# Substitutions in a minibinder against a TolC family protein

The binder covered a largely helical surface of a TolC family protein from *Salinicola acroporae*, where aliphatic side chains lay among charged and polar ones. All structures and effects on binding described here were computed rather than measured, and however credible, they remain predictions.

Target sequence, possibly one domain of the protein: MSVANDQRREIRRSVLTLIENAEVYRQRQQALTEQVEEARSVGGLYDDQFSVGLRDVNDLLTIRQEAFSARRQLIDLESQQKRIQYRAASQLGLINPLITGRLGGDDS

Starting 70-residue binder: SPAERVLAALKEVVENGDDPWDVVLTFLKLVLELIDEVDAEDDSPEAIEGILEVPNEVAEAIIEFVEEND

Folding the sequences together gives this model.
Amino acid sequence: MSVANDQRREIRRSVLTLIENAEVYRQRQQALTEQVEEARSVGGLYDDQFSVGLRDVNDLLTIRQEAFSARRQLIDLESQQKRIQYRAASQLGLINPLITGRLGGDDS
Amino acid sequence: SPAERVLAALKEVVENGDDPWDVVLTFLKLVLELIDEVDAEDDSPEAIEGILEVPNEVAEAIIEFVEEND
């Protein structure tokens, strides 16, 4: 079992892990985006009801806090996306020497 | 060639810009295909040169994408 094959296997494993994380985070981003949209829609309804005296200020604060919390989580997911992109670029830098050493005629 | 397919697919996803997660996922899946292509026993000189050029161009495209959205 060659050292180059061991390194390729480790890179493959790392890439598969990044794919799994990215898919989980994408699904979470979709759910949080729906949460923000729903909270914004409810907040608009509450604002209208407050203007005619049907809602109190506590209701307005609650729905706005929910929207703010979901939006903050979306910002965190965007940061995680950038970290995954950076790790993917790093993996490409590791794979090029394996290709050159295997295919360049320094043969084992 | 596998290298040309990887680069074209990545450029299309980056240019469309629909979802940054799709760019990441497409890139990662294409890296897996490239690793599997290297494990294949096709060692023609043209395939080797294509494979060697793709990783750098793809890495630069990912880095530029991250910097543009930073």
């Amino acid at each position: 079992m060659s050292v180059a094959n061991d390194q390729r296997r480790e890179i493959r494993r790392s890439v598969l892990t990044l794919i799994e994380n990215a898919e989980v985070y994408r699904q979470r981003q979709q759910a949080l985006t729906e949460q923000v949209e729903e909270a914004r829609s409810v907040g608009g309804l509450y604002d209208d009801q407050f203007s005619v005296g049907l809602r109190d200020v506590n209701d307005l604060l609650t729905i706005r806090q929910e929207a703010f919390s979901a939006r903050r989580q979306l910002i965190d997911l965007e940061s995680q996306q950038k970290r995954i992109q950076y790790r993917a670029a790093s993996q490409l830098g590791l794979i090029n020497p394996l290709i050159t050493g295997r295919l360049g005629g320094d043969d084992s | 060639s596998p290298a040309e397919r990887v680069l074209a697919a990545l450029k299309e996803v980056v240019e469309n810009g629909d979802d940054p997660w799709d760019v990441v996922l497409t890139f990662l899946k294409l890296v897996l295909e490239l690793i599997d292509e290297v494990d294949a026993e096709d060692d023609s000189p043209e395939a080797i040169e294509g494979i060697l050029e793709v990783p750098n161009e793809v890495a630069e495209a990912i880095i530029e994408f991250v910097e543009e959205n930073d």

Each mutant was made from, and compared with, the best design so far, called the reference. Substitutions were always in the binder.

## W21→T

W21, in helix 2, had no assignable contacts, because the starting design could not be placed reliably on the target. Threonine ranked worse. The mutant also lacked a reliable placement, leaving the result unexplained.

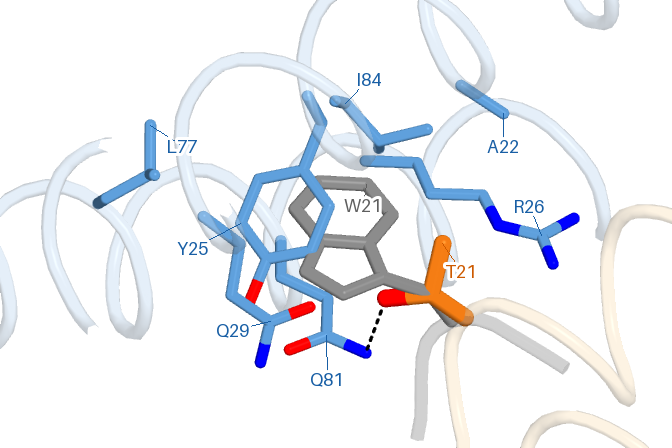
W21→T, with the old side chain gray, the new one orange, and target residues including Y25, R26 and I84 blue. Each close-up shows one of several predicted models, with close polar atoms joined by dashes; a bond that most other predictions lack is treated as absent in the text.

## L25→K

Lysine replaced L25, another helix 2 residue without defined partners. The substitution was expected to hurt, and no clear binding mode emerged to suggest why.

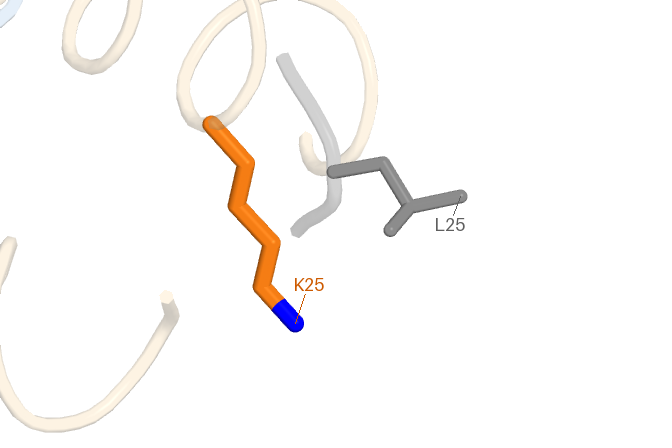
L25→K, with the reference overlaid on the mutant's pose and no target residue near enough to draw.

## V58→I

Isoleucine added one carbon at V58 in helix 3, where contacts were likewise unknown. The ranking was essentially unchanged. The complex remained uncertain, and valine was retained.

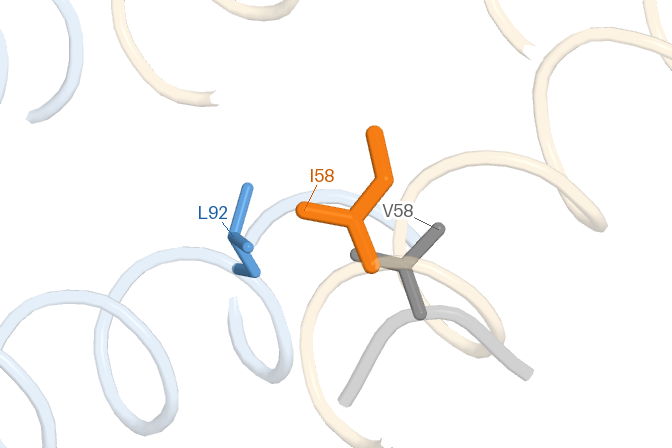
V58→I beside target L92.

## L25→Y, I48→Y and L52→W

Aromatic residues replaced L25 in helix 2 and I48 and L52 in helix 3, none of which had established contacts. This mutant was a poorer predicted binder. It had no dependable pose, and the individual effects could not be separated.

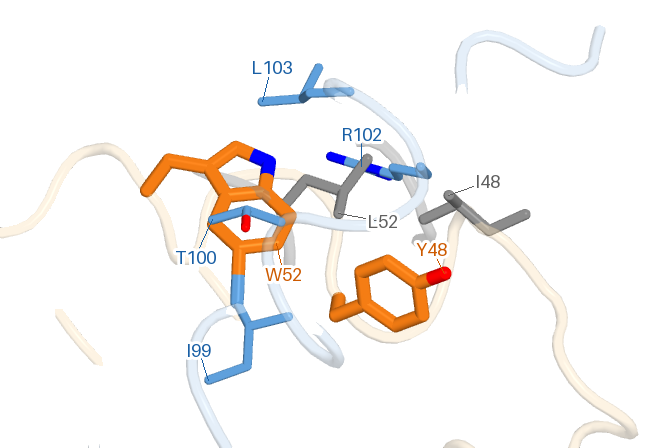
L52→W and I48→Y near target I99, T100, R102 and L103, with the reference overlaid on the mutant's pose.

## A59→S

Serine added a hydroxyl at A59 in helix 3, which had no defined partners. The mutant ranked far better and became the reference. The binder now adopted a confident pose, with S59 lying against target A89 and L92 and hydrogen bonding to the A89 backbone. A small polar side chain probably helped fix the register of the closely packed helices.

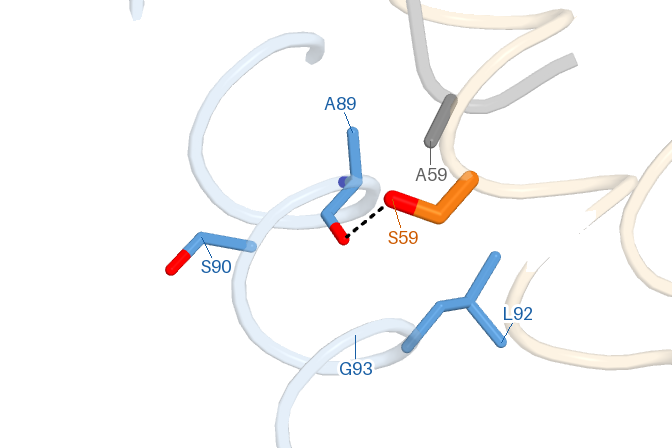
A59→S with target A89, S90, L92 and G93.

## D22→E, L52→R and S59→I

Before these substitutions, D22 formed a salt bridge with target R26, and S59 bonded to the backbone of target A89. Binder L52 touched target Q7 and N96, with a backbone hydrogen bond to the latter. The combination ranked far worse. The pose became uncertain, possibly through loss of the hydroxyl or introduction of charge at a packing site, although no single cause was isolated.

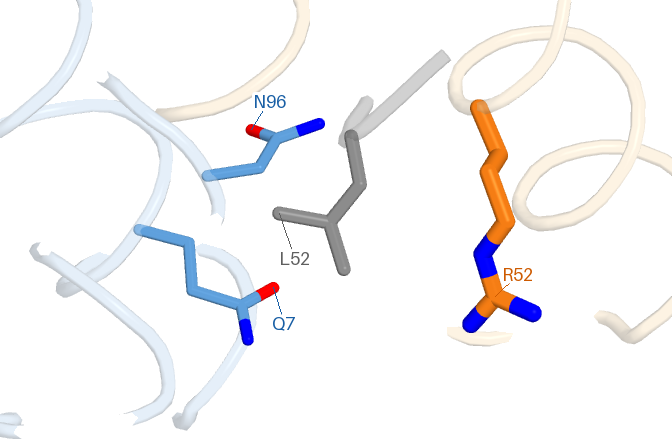
L52→R near target Q7 and N96, with the mutant overlaid on the reference pose.

## N56→K

N56, in helix 3, only grazed target L92, G93 and N96. Lysine made little difference to predicted binding and was not kept. It brushed only target G93, suggesting a peripheral position.

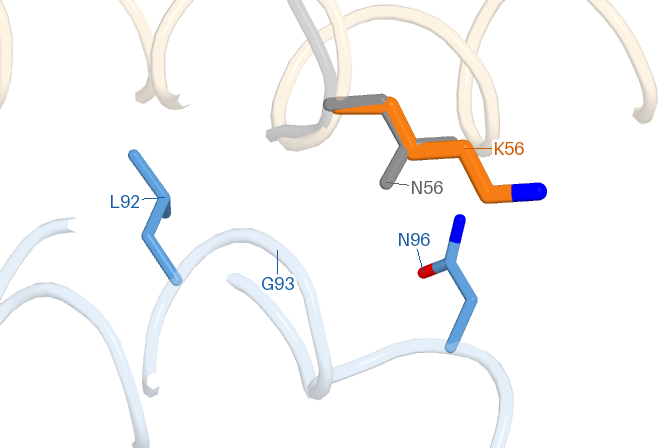
N56→K with target L92, G93 and N96.

## W21→F

In the reference, W21 rested against target Y25, R26, Q29, Q81 and I84 and hydrogen bonded to Q29. Phenylalanine gave a much poorer predicted binder. No reliable pose remained. The smaller ring cannot donate a hydrogen bond, which may have mattered in this sequence background.

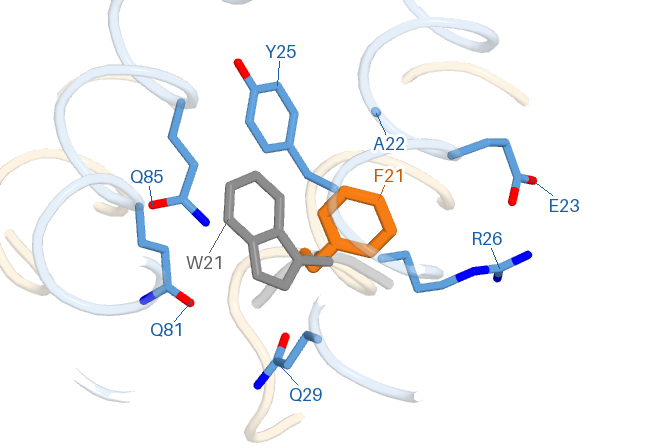
W21→F near target Y25, R26, Q29 and Q81, with the mutant overlaid on the reference pose.

## W21→F, E33→R and V66→I

The same replacement of W21 was combined with substitutions at E33, which had no persistent target contact, and V66, which touched target K82, Q85 and Y86. Together they ranked better, and all three were carried forward.

F21 retained the tryptophan's packing partners and added target L77, without the hydrogen bond. R33 made no lasting contact, I66 kept the valine's partners, and binder P55 gained target I95. Since W21→F alone had ranked far worse, one or both companions apparently compensated, perhaps through fuller packing by isoleucine or altered surface charge.

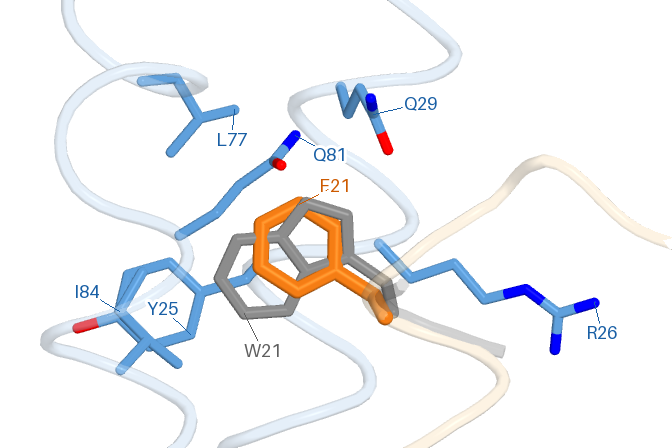
W21→F in the triple mutant, with target Y25, R26, Q29, L77, Q81 and I84.

## L32→R

L32, in helix 2, lay against target R12 and V15. Arginine was expected to hurt greatly. The binder could no longer be placed with confidence, plausibly because a nonpolar contact had become a positive charge beside target R12.

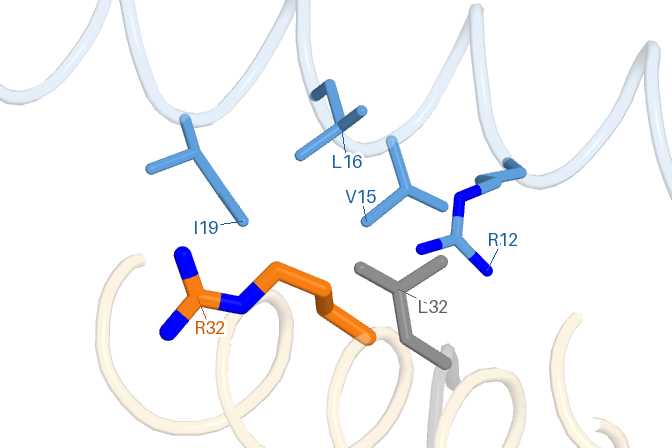
L32→R with target R12, V15, L16 and I19.

## L52→Y

L52 now contacted target Q7, I99 and T100, and its backbone bonded to target N96. The tyrosine mutant ranked far worse. Of those partners only I99 remained; binder V31 also lost target L92, and binder P55 lost target I11 and L92. The bulky ring probably shifted the binder away from the central hydrophobic patch.

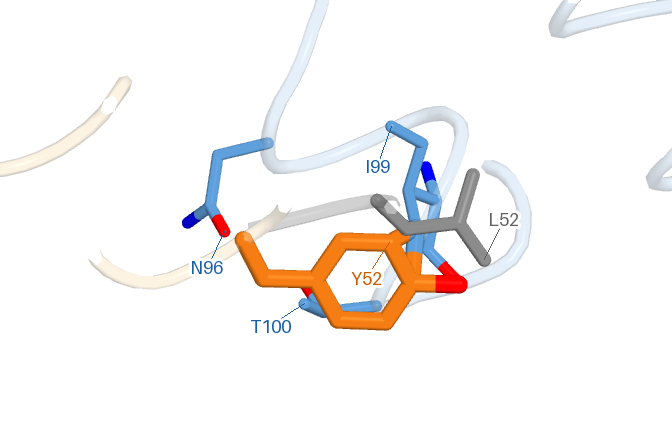
L52→Y near target N96, I99 and T100, with the reference overlaid on the mutant's pose.

## L28→H

L28, in helix 2, sat among target L18, I19 and L92. With histidine there, the design was a far poorer predicted binder. Its pose was unresolved, and the polar ring was probably ill suited to such aliphatic surroundings.

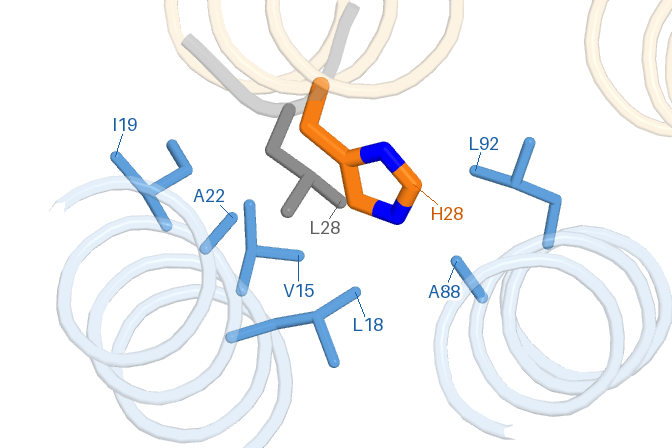
L28→H with target residues including V15, L18, I19 and L92.

## V31→S

One helical turn further along, V31 touched target V15 and L92. Serine ranked worse. It scarcely reached V15, suggesting that nonpolar bulk mattered here. Although binder L32 gained target L16, binder F21 lost target R26, and binder D43 lost a hydrogen bond to the backbone of target V3.

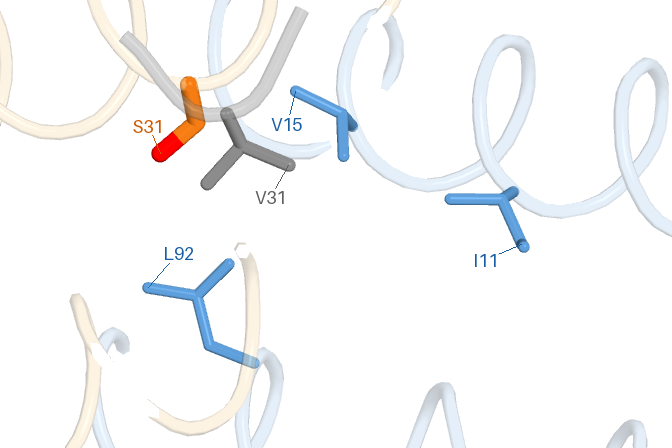
V31→S with target I11, V15 and L92.

## P55→V

P55, within helix 3, contacted target I11, L92 and I95. Valine was expected to help, and this mutant became the reference. V55 kept target L92 and I95 but not I11. Elsewhere, binder F21 exchanged target Q29 for A22 and Q85, binder K29 gained target I19, and binder P20 lost its contacts with target Q81 and Q85.

This mixed exchange did not clearly explain the gain. Valine may have regularized the helix by restoring the backbone NH that proline lacks, while keeping the position hydrophobic.

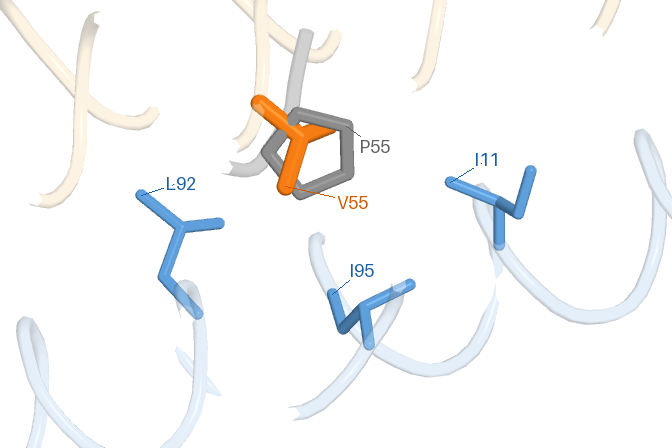
P55→V with target I11, L92 and I95.

## A47→S

A47, in helix 3, made no sustained contact with the target. Serine ranked about level with the reference and was not adopted. It found no steady partner either, so its hydroxyl probably added nothing to the interface.

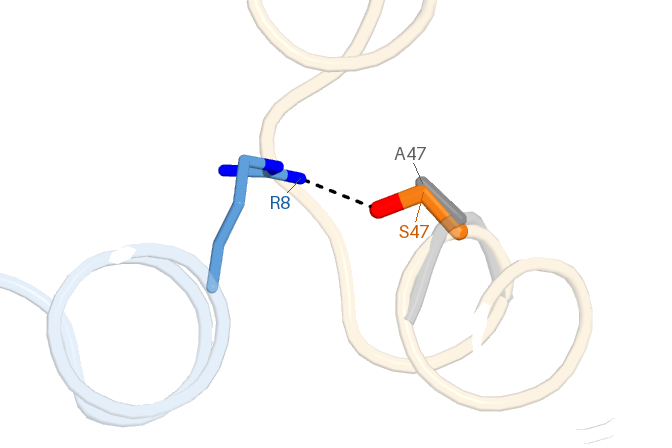
A47→S near target R8.

## L28→K

Lysine replaced L28, which still packed against target L18, I19 and L92. The mutant ranked far worse. As with histidine, the binding mode became uncertain, consistent with a cost for burying polar or charged groups in this patch.

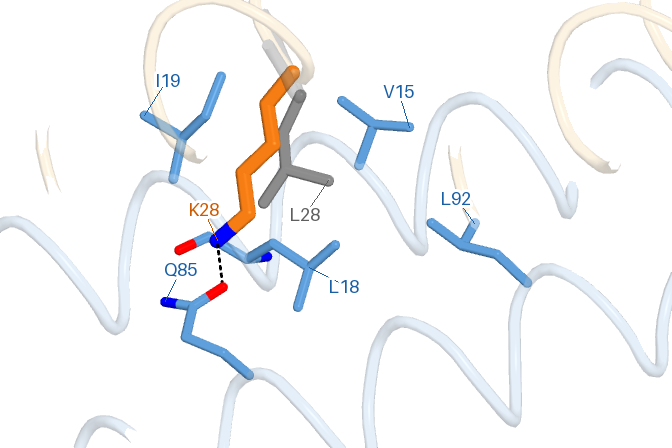
L28→K with target V15, L18, I19, Q85 and L92.

## K29→H

K29, in helix 2, leaned on target I19 and formed a salt bridge with target E23. Histidine yielded a poorer predicted binder. It preserved the packing but not the salt bridge, probably because it is shorter and mostly uncharged. Binder I35 also lost target V15, while the backbone of binder P20 regained a hydrogen bond to target Q85.

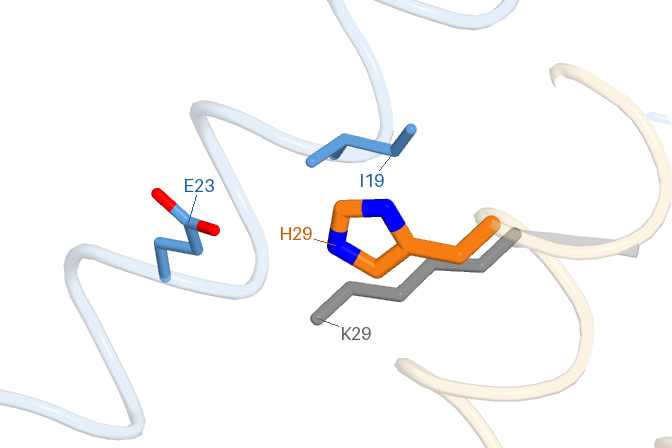
K29→H with target I19 and E23.

## S59→T

S59 hydrogen bonded to the backbone of target A89 and touched target L92. Threonine was predicted to be roughly neutral, so serine stayed. T59 instead contacted target G93 and bonded to its backbone, suggesting that either small hydroxyl residue could serve. Binder D39 lost its packing and salt bridge with target R8, while binder D43 and L52 gained target N5 and I99, respectively.

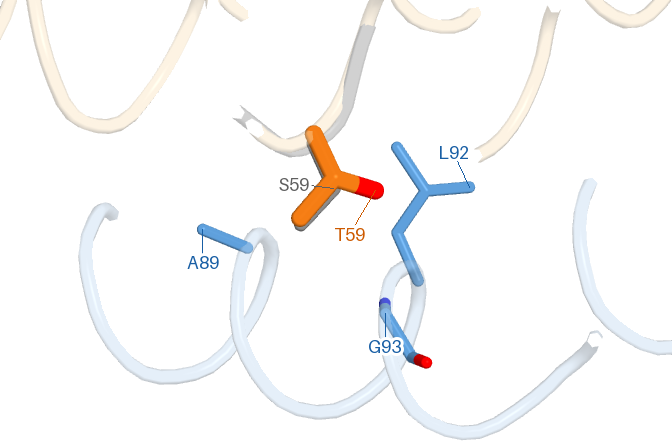
S59→T with target A89, L92 and G93.

## The final design: W21→F, E33→R, P55→V, A59→S and V66→I

The best design was the reference established by P55→V. It carried five substitutions, ranked far better than the start and had a confidently predicted interface.

Final sequence: SPAERVLAALKEVVENGDDPFDVVLTFLKLVLRLIDEVDAEDDSPEAIEGILEVVNEVSEAIIEFIEEND

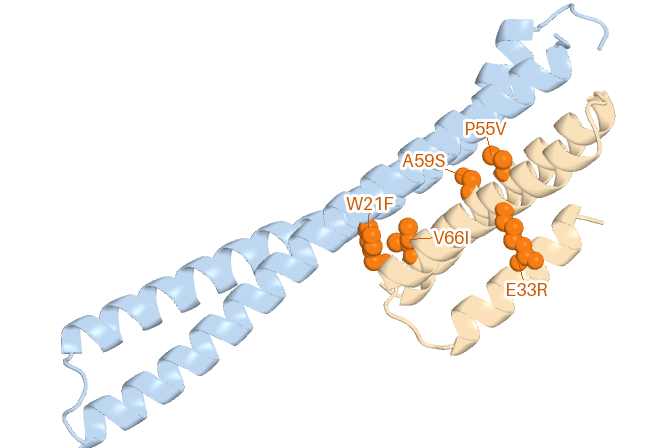
The final complex, with the target pale blue, the binder pale orange and side chains differing from the start as orange spheres.

The predictions favored a hydrophobic face on binder helices 2 and 3, covering target I11, V15, L18, I19, L92 and I95. Binder positions 28, 31, 32 and 52 did best with aliphatic side chains, and valine was preferred to proline at 55. Position 59 favored a small hydroxyl residue, serine or threonine, able to reach the target backbone. An aromatic residue at 21 and isoleucine at 66 covered the region around target Q85, although F21 and I66 were favored only as a set with R33.

Complementary charges bordered this face. Binder K29 paired with target E23, binder D19 and D22 with target R26, binder D36 with target R12, and binder D39 and D43 with target R8. Of these, only K29 was tested alone. The predictions argued against polar or charged residues at binder positions 28, 31 and 32, a bulky ring at 52, and giving up the salt bridge at 29.